# Shaping a minibinder for an Immunity 22 family protein

The surface we are looking at belongs to an Immunity 22 family protein from Kosakonia. It consists mainly of two β-strands rich in aromatic side chains, bordered by loops bearing acidic residues. A 63-residue minibinder was modelled over it.

Here is the target: MKNTLKMVKSSWKMESVTEPFFKYDDDGLEVYFMVFMGEDARNKDLNEYVSKNNLVSQDDIPDEDYNNAGYRIVHINFRSVSDFYFSDNSSGLSFYEESSTITPGFYEAIDGRKDKVGYVIIGHDLFVSIKGGHFTEYFTSL

And here is the starting binder: MSRTLIFIFAKSRGFDAEELEARLSENSESVEVLEENEDFVAFLVEQRKGEGTHLTLPVEEEQ

The binder's first strand paired, backbone to backbone, with target F22 and Y24, while its fourth strand paired with target F84 and F86. In each round, a script made replacements in the parent sequence, meaning the best design up to that point. All structures and effects on binding were computed, and none has been tested by experiment.

## 1. G52Y

We begin with G52Y, in a binder loop where glycine only grazed target Y85, F86 and S87. With this replacement, predicted binding went down, and the parent sequence stayed.

The tyrosine lay against target S87, G92 and F95 and hydrogen-bonded to the backbone of S91 and G92. Elsewhere, however, binder R13 lost its packing against target D26, and binder F15 left target Y24. Accommodating the ring may have shifted the binder.

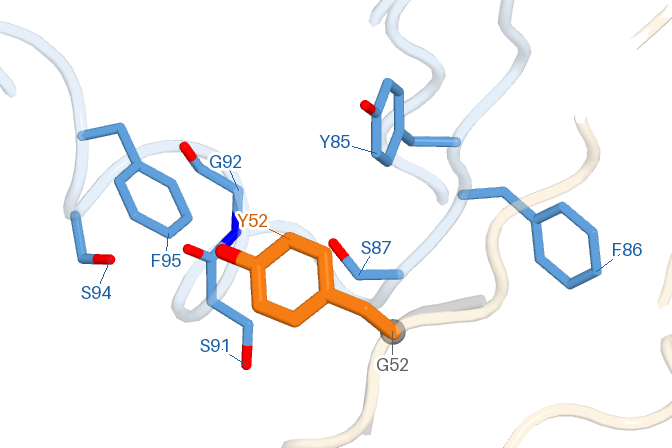
G52Y beside target Y85, F86, S87, S91, G92 and F95, with the old residue gray, the new one orange and the target's residues blue. Only one of the repeated predictions is pictured each time, with dashes for its possible hydrogen bonds; the discussion ignores those that don't recur across predictions.

## 2. G52F and P58I

G52F changed the same glycine, and P58I replaced a loop proline whose backbone hydrogen-bonded to target Y24. The pair was predicted to strongly disfavor complex formation and was dropped.

The binder could not be placed reliably on the target, so there were no new contacts to interpret.

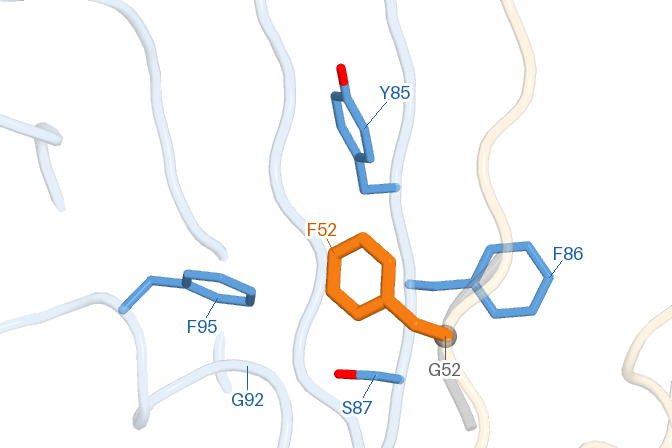
G52F with target Y85, F86, S87, G92 and F95.

## 3. L55M

L55M altered a fourth-strand leucine that met target F84 through both backbone and side chain. The computed outcome was a loss of binding, so leucine stayed.

Methionine made the same contacts, which left the loss unexplained, although its more flexible side chain may have cost more to hold still.

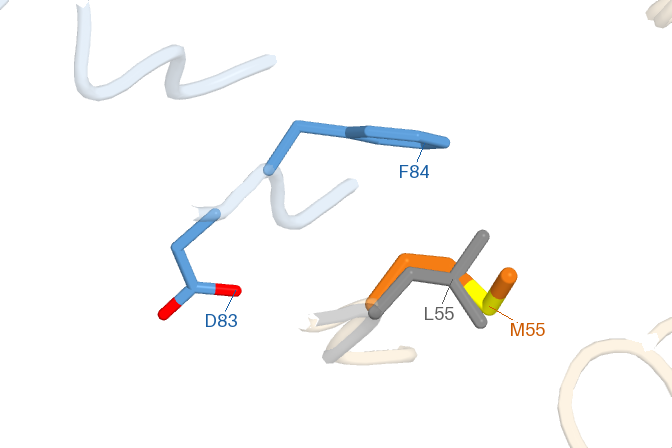
L55M with target D83 and F84.

## 4. F9A and L55F

F9A removed a first-strand ring that rested against target Y24, while L55F added a ring beside target F84. Once both were in the sequence, predicted affinity was far lower, and neither was kept.

No dependable arrangement of the complex emerged. A cavity at one site or crowding at the other could have been responsible.

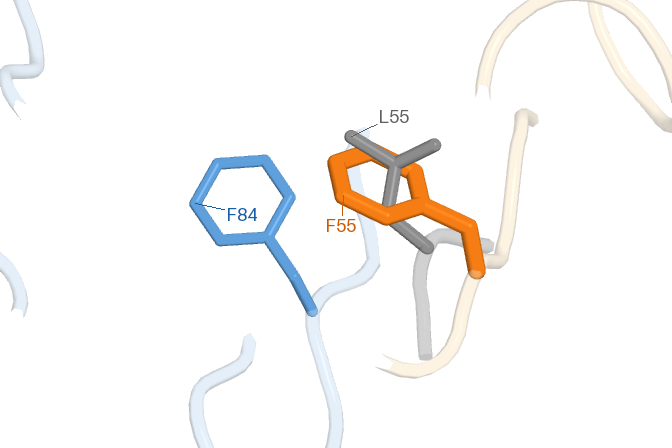
L55F with target F84.

## 5. R3K and L57M

R3K replaced a loop arginine touching target H124 and D125, and L57M replaced a loop leucine nestled among target Y24, V81 and F84. With these replacements, predicted binding stayed about where it was, and the parent sequence was retained.

Lysine held target H124 but let go of D125. Methionine traded packing against target F84 for S82, and binder P58 lost its hydrogen bond to target Y24. Preserving charge at one site and hydrophobicity at the other may have made the pair tolerable.

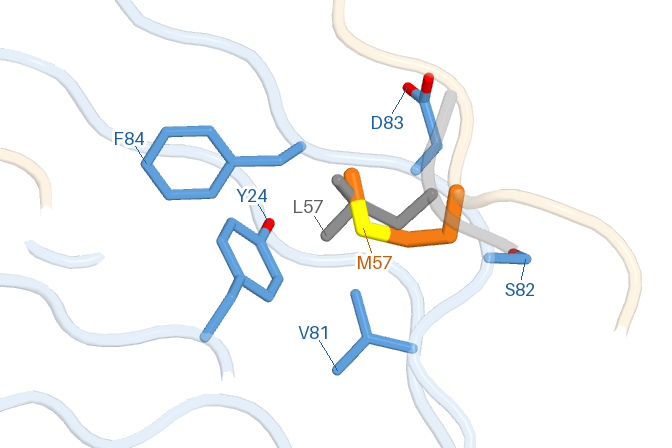
L57M among target Y24, V81, S82, D83 and F84.

## 6. I6K and I8L

I6K and I8L changed first-strand isoleucines that leaned on target F21 and K23, respectively. Together they were predicted to favor complex formation, and both entered the parent sequence.

The backbone pairing survived. Lysine still touched target F21, as its long hydrocarbon stem allows, and leucine reached F21 as well as K23. Better coverage of that ring may have helped, though this round did not separate the replacements.

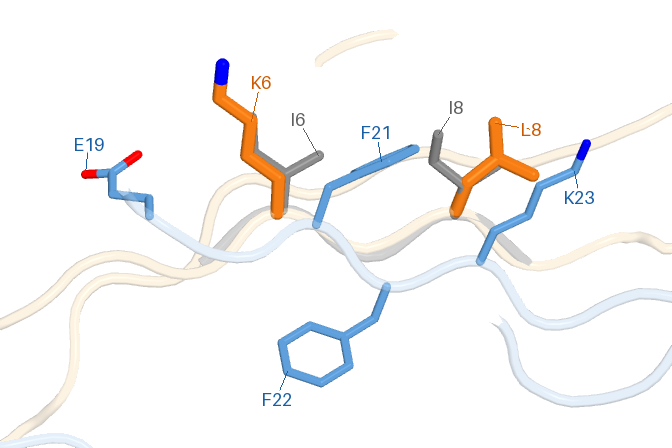
I6K and I8L with target E19, F21, F22 and K23.

## 7. L5S and L24Y

L5S changed a first-strand leucine lying against target F22, F86 and L126, and L24Y changed a helix leucine that also touched F86. The modelled outcome was a large loss of binding, and the pair was discarded.

Serine reached only target F22, and tyrosine found no lasting contact. A small polar residue probably left this hydrophobic patch poorly covered, but the tyrosine may have contributed too.

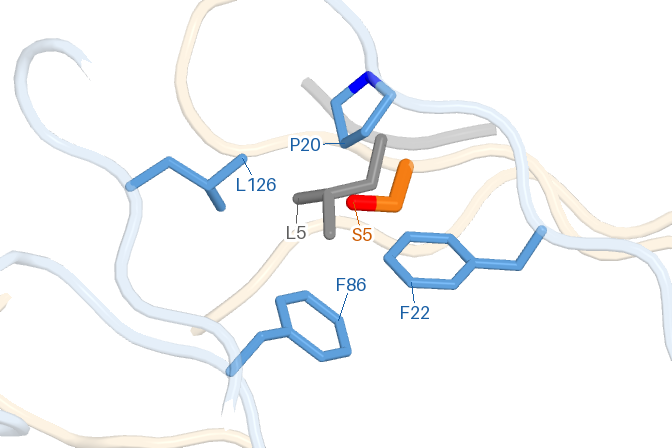
L5S with target P20, F22, F86 and L126.

## 8. L8I and T53I

L8I restored isoleucine beside target F21 and K23, while T53I replaced the fourth-strand threonine paired with target F86. With both in place, expected affinity was lower, so the parent sequence held.

Each position kept its partners. Binder H54 gained contact with target D83, but binder R13 lost its hydrogen bond to target D25, and binder L24 left target F86. This suggested a shift in fit, which either replacement could have caused.

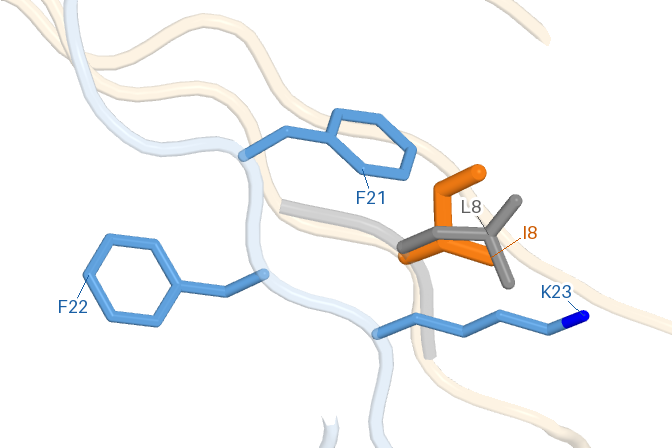
L8I with target F21, F22 and K23.

## 9. F9L and T53L

F9L and T53L put leucines where the old side chains touched target Y24 and F86, respectively. Predicted binding went down sharply, and neither was carried forward.

Both leucines preserved those contacts, so the local picture explained little. Farther away, binder R3 and Q47 lost hydrogen bonds to the backbone of target H124 and S87, perhaps because the binder sat differently.

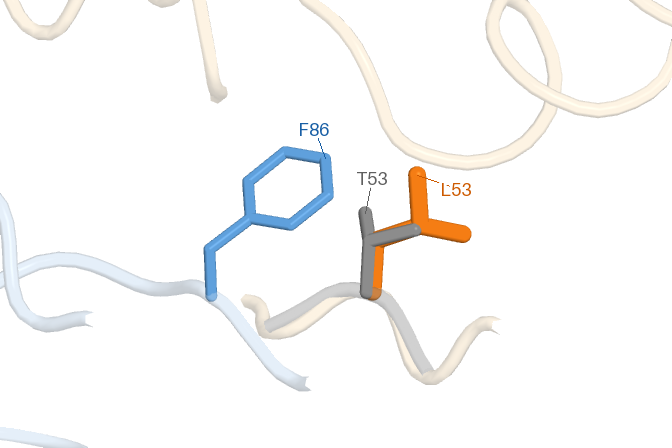
T53L with target F86.

## 10. L44R

L44R introduced a positive charge on the binder's third strand, where leucine had no consistent contact with the target. The replacement was predicted to favor complex formation and joined the parent sequence.

The arginine made no consistent contact either. Binder R3, however, left target H124 and formed a salt bridge with D125, while binder T4 exchanged a hydrogen bond to target E19 for packing. Added positive charge may have suited these acidic surroundings.

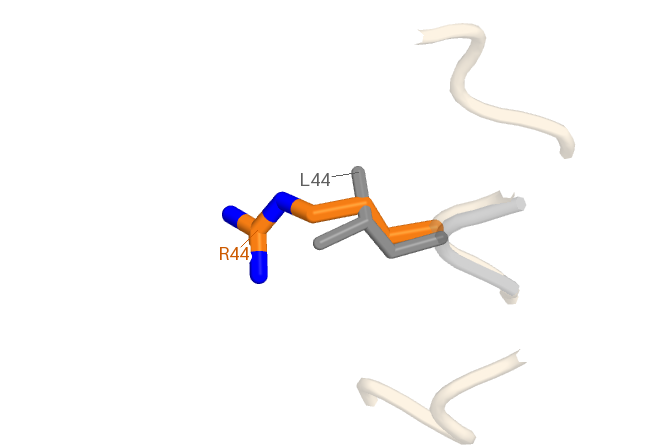
L44R, with no target residue near enough to be drawn.

## 11. G52S and T53I

G52S replaced the loop glycine that skimmed target Y85, F86 and S87, and T53I changed its neighbor, paired with F86. The predicted outcome was a loss of binding, and both were set aside.

Serine settled against target Y85 and S87, and isoleucine maintained the pairing, but binder L24 and V45 lost touch with target F86. L24 had also withdrawn in the earlier round containing T53I, hinting that isoleucine disturbed packing around that ring.

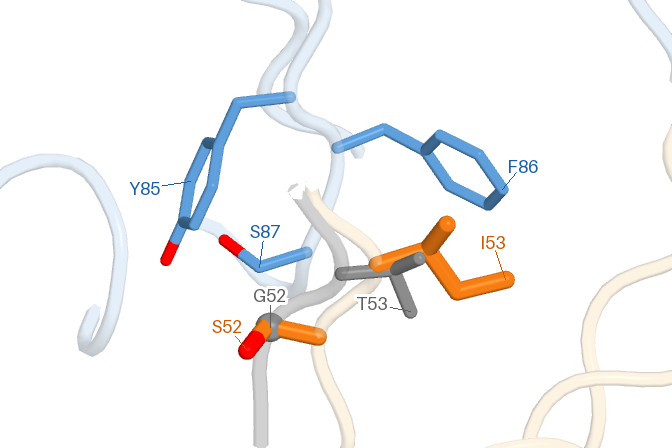
G52S and T53I with target Y85, F86 and S87.

## 12. V59P

V59P changed a valine in the binder's tail that touched target S80 and S82. Once proline was in the sequence, computed affinity was essentially unchanged, and the parent sequence kept valine.

Proline had no persistent contact with the target, suggesting that the valine's contacts contributed little.

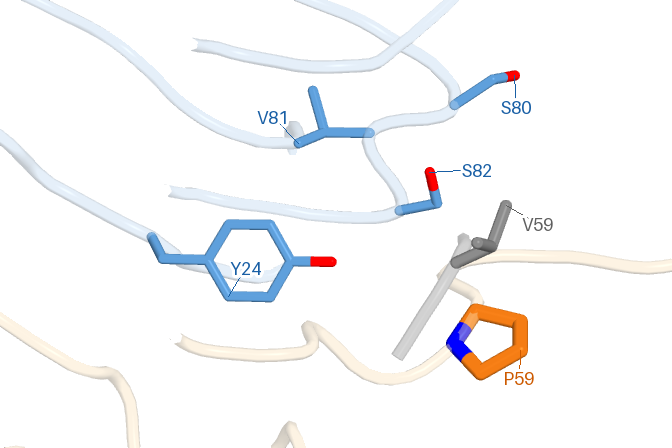
V59P with target Y24, S80, V81 and S82.

## 13. F9L and E51L

F9L replaced a ring that by now only brushed target Y24, and E51L replaced a loop glutamate at the fringe of target F86, S87, D88 and S91. With this pair, modelled binding went down, and the parent sequence stood.

Both leucines remained just as peripheral, so the contacts offered no explanation. One possibility is that F9 supported the binder's own fold.

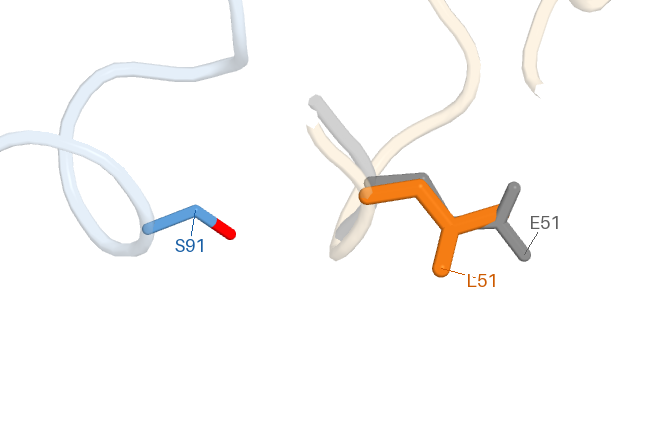
E51L with target S91.

## 14. F7Y

F7Y added a hydroxyl to a first-strand ring seated among target F22, F84 and F86. It was predicted to strongly disfavor complex formation, so phenylalanine stayed.

Tyrosine touched the same rings. Why, then, so large a change? A hydroxyl pays a price for leaving water unless it finds a hydrogen-bond partner, and this hydrophobic cluster probably offered none.

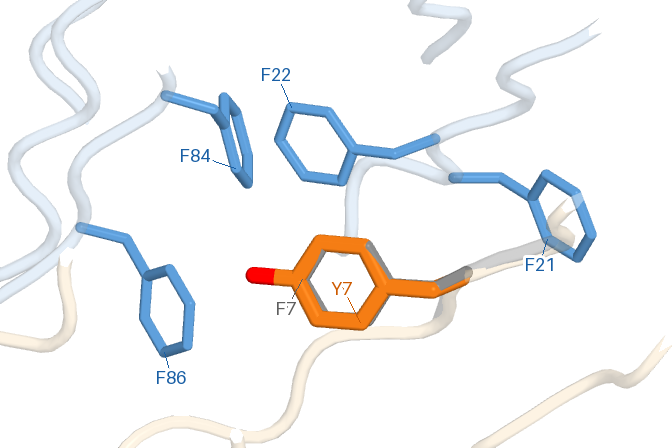
F7Y among target F21, F22, F84 and F86.

## 15. T53W and H54W

T53W and H54W replaced fourth-strand neighbors that lay against target F86 and Y85, respectively. The computed outcome was a large loss of binding, and both were rejected.

The tryptophans retained those contacts, and binder W54 also reached target D83, but binder L24 lost target F86. So much bulk may have kept the binder's helix from settling against the target.

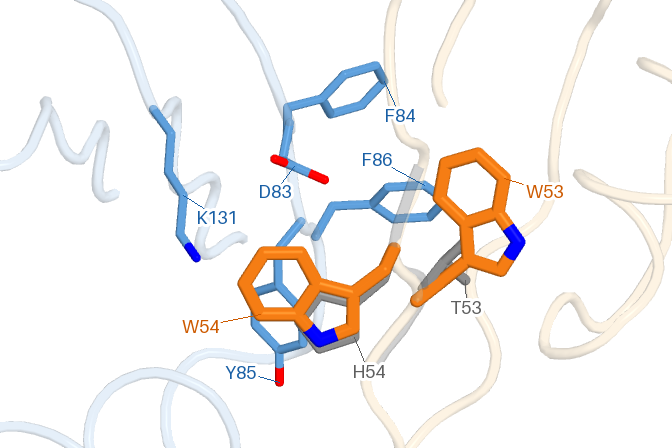
T53W and H54W with target D83, F84, Y85, F86 and K131.

## 16. R3K and K6E

R3K replaced the arginine that now touched target D88 and formed a salt bridge with D125. K6E reversed the charge of the first-strand lysine beside target F21. Once both were in, predicted affinity was lower, and neither was kept.

The new lysine touched target H124 and D125 without the salt bridge, and the glutamate sat close to target E19. Lost attraction and added repulsion were both plausible causes.

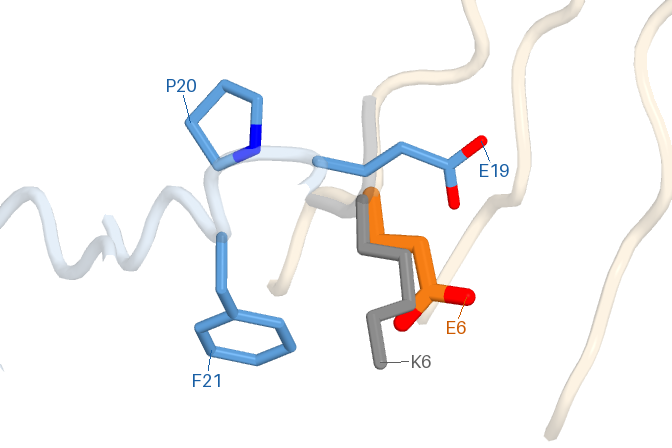
K6E with target E19, P20 and F21.

## 17. S12M and P58L

S12M replaced a loop serine hydrogen-bonded to target D26, and P58L replaced the proline whose backbone bonded to target Y24. With these replacements, expected binding fell, leaving the parent sequence as it was.

Both hydrogen bonds disappeared, although binder L57 picked up one to target Y24. The new leucine touched target S82. Methionine spread over target Y24, D25 and D26, where binder R13 lost its packing, so it may have displaced a better partner for that acidic loop.

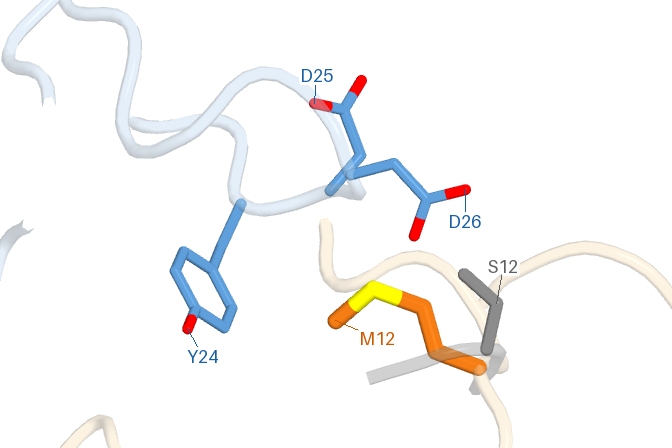
S12M with target Y24, D25 and D26.

## 18. L5F and A42I

L5F enlarged the first-strand leucine touching target F22, F86 and L126, while A42I enlarged a third-strand alanine with no regular target contact. The pair was predicted to favor complex formation and entered the parent sequence.

Phenylalanine kept target F22 and F86, gave up L126, and gained P20 and F84. Binder F7 and L24 meanwhile lost contact with target F86. The new ring plausibly filled the aromatic cluster better, though isoleucine, still off the interface, may have helped from within the binder.

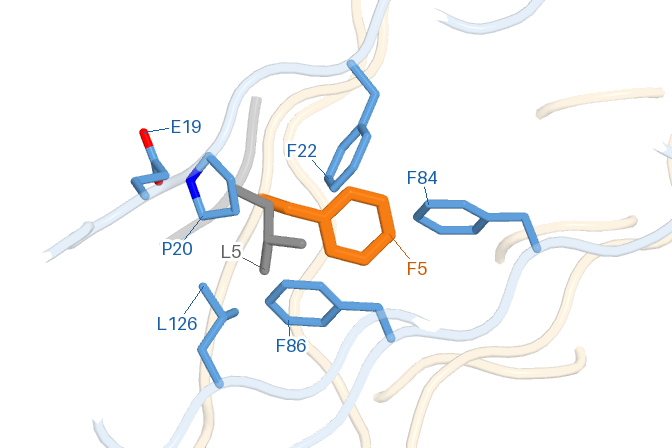
L5F with target E19, P20, F22, F84, F86 and L126.

## What this target wants from a binder

The best design overall carried L5F, I6K, I8L, A42I and L44R. It was predicted to bind far better than the start, with a confidently modelled interface.

Here is its sequence: MSRTFKFLFAKSRGFDAEELEARLSENSESVEVLEENEDFVIFRVEQRKGEGTHLTLPVEEEQ

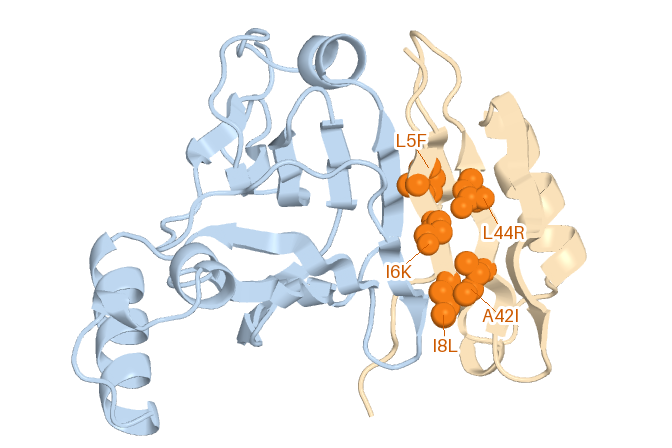
The whole final complex, with the target pale blue, the binder pale orange and the side chains that differ from the start as orange spheres.

So what should we take away? The predictions favored a binder that paired with both target strands, using positions 6, 8 and 10 along one and 53, 55 and 57 along the other. Between them, they favored phenylalanines at binder positions 5 and 7, against the cluster of target F22, F84 and F86. Polar groups fared badly there, most clearly when F7Y was tested alone.

Around that core, the favored design had lysine at binder position 6 and leucine at 8 covering target F21, with positive or hydrogen-bonding side chains facing the acidic loops. Binder S12 and R13 met target D26, binder R3 reached the backbone of target H124 and D125, and in the final model binder R44 formed a salt bridge with target E19. A negative charge near E19 looked best avoided, though it was tried only in a pair.

Elsewhere, the predictions favored keeping binder F9, G52, T53, L55 and P58. Every design that replaced one of them fared worse, although only G52 and L55 were changed alone. Binder positions 57 and 59 tolerated the replacements tried. Extra bulk at positions 52 to 54 was something to avoid, because it came with weaker predicted binding even when it touched more of the target.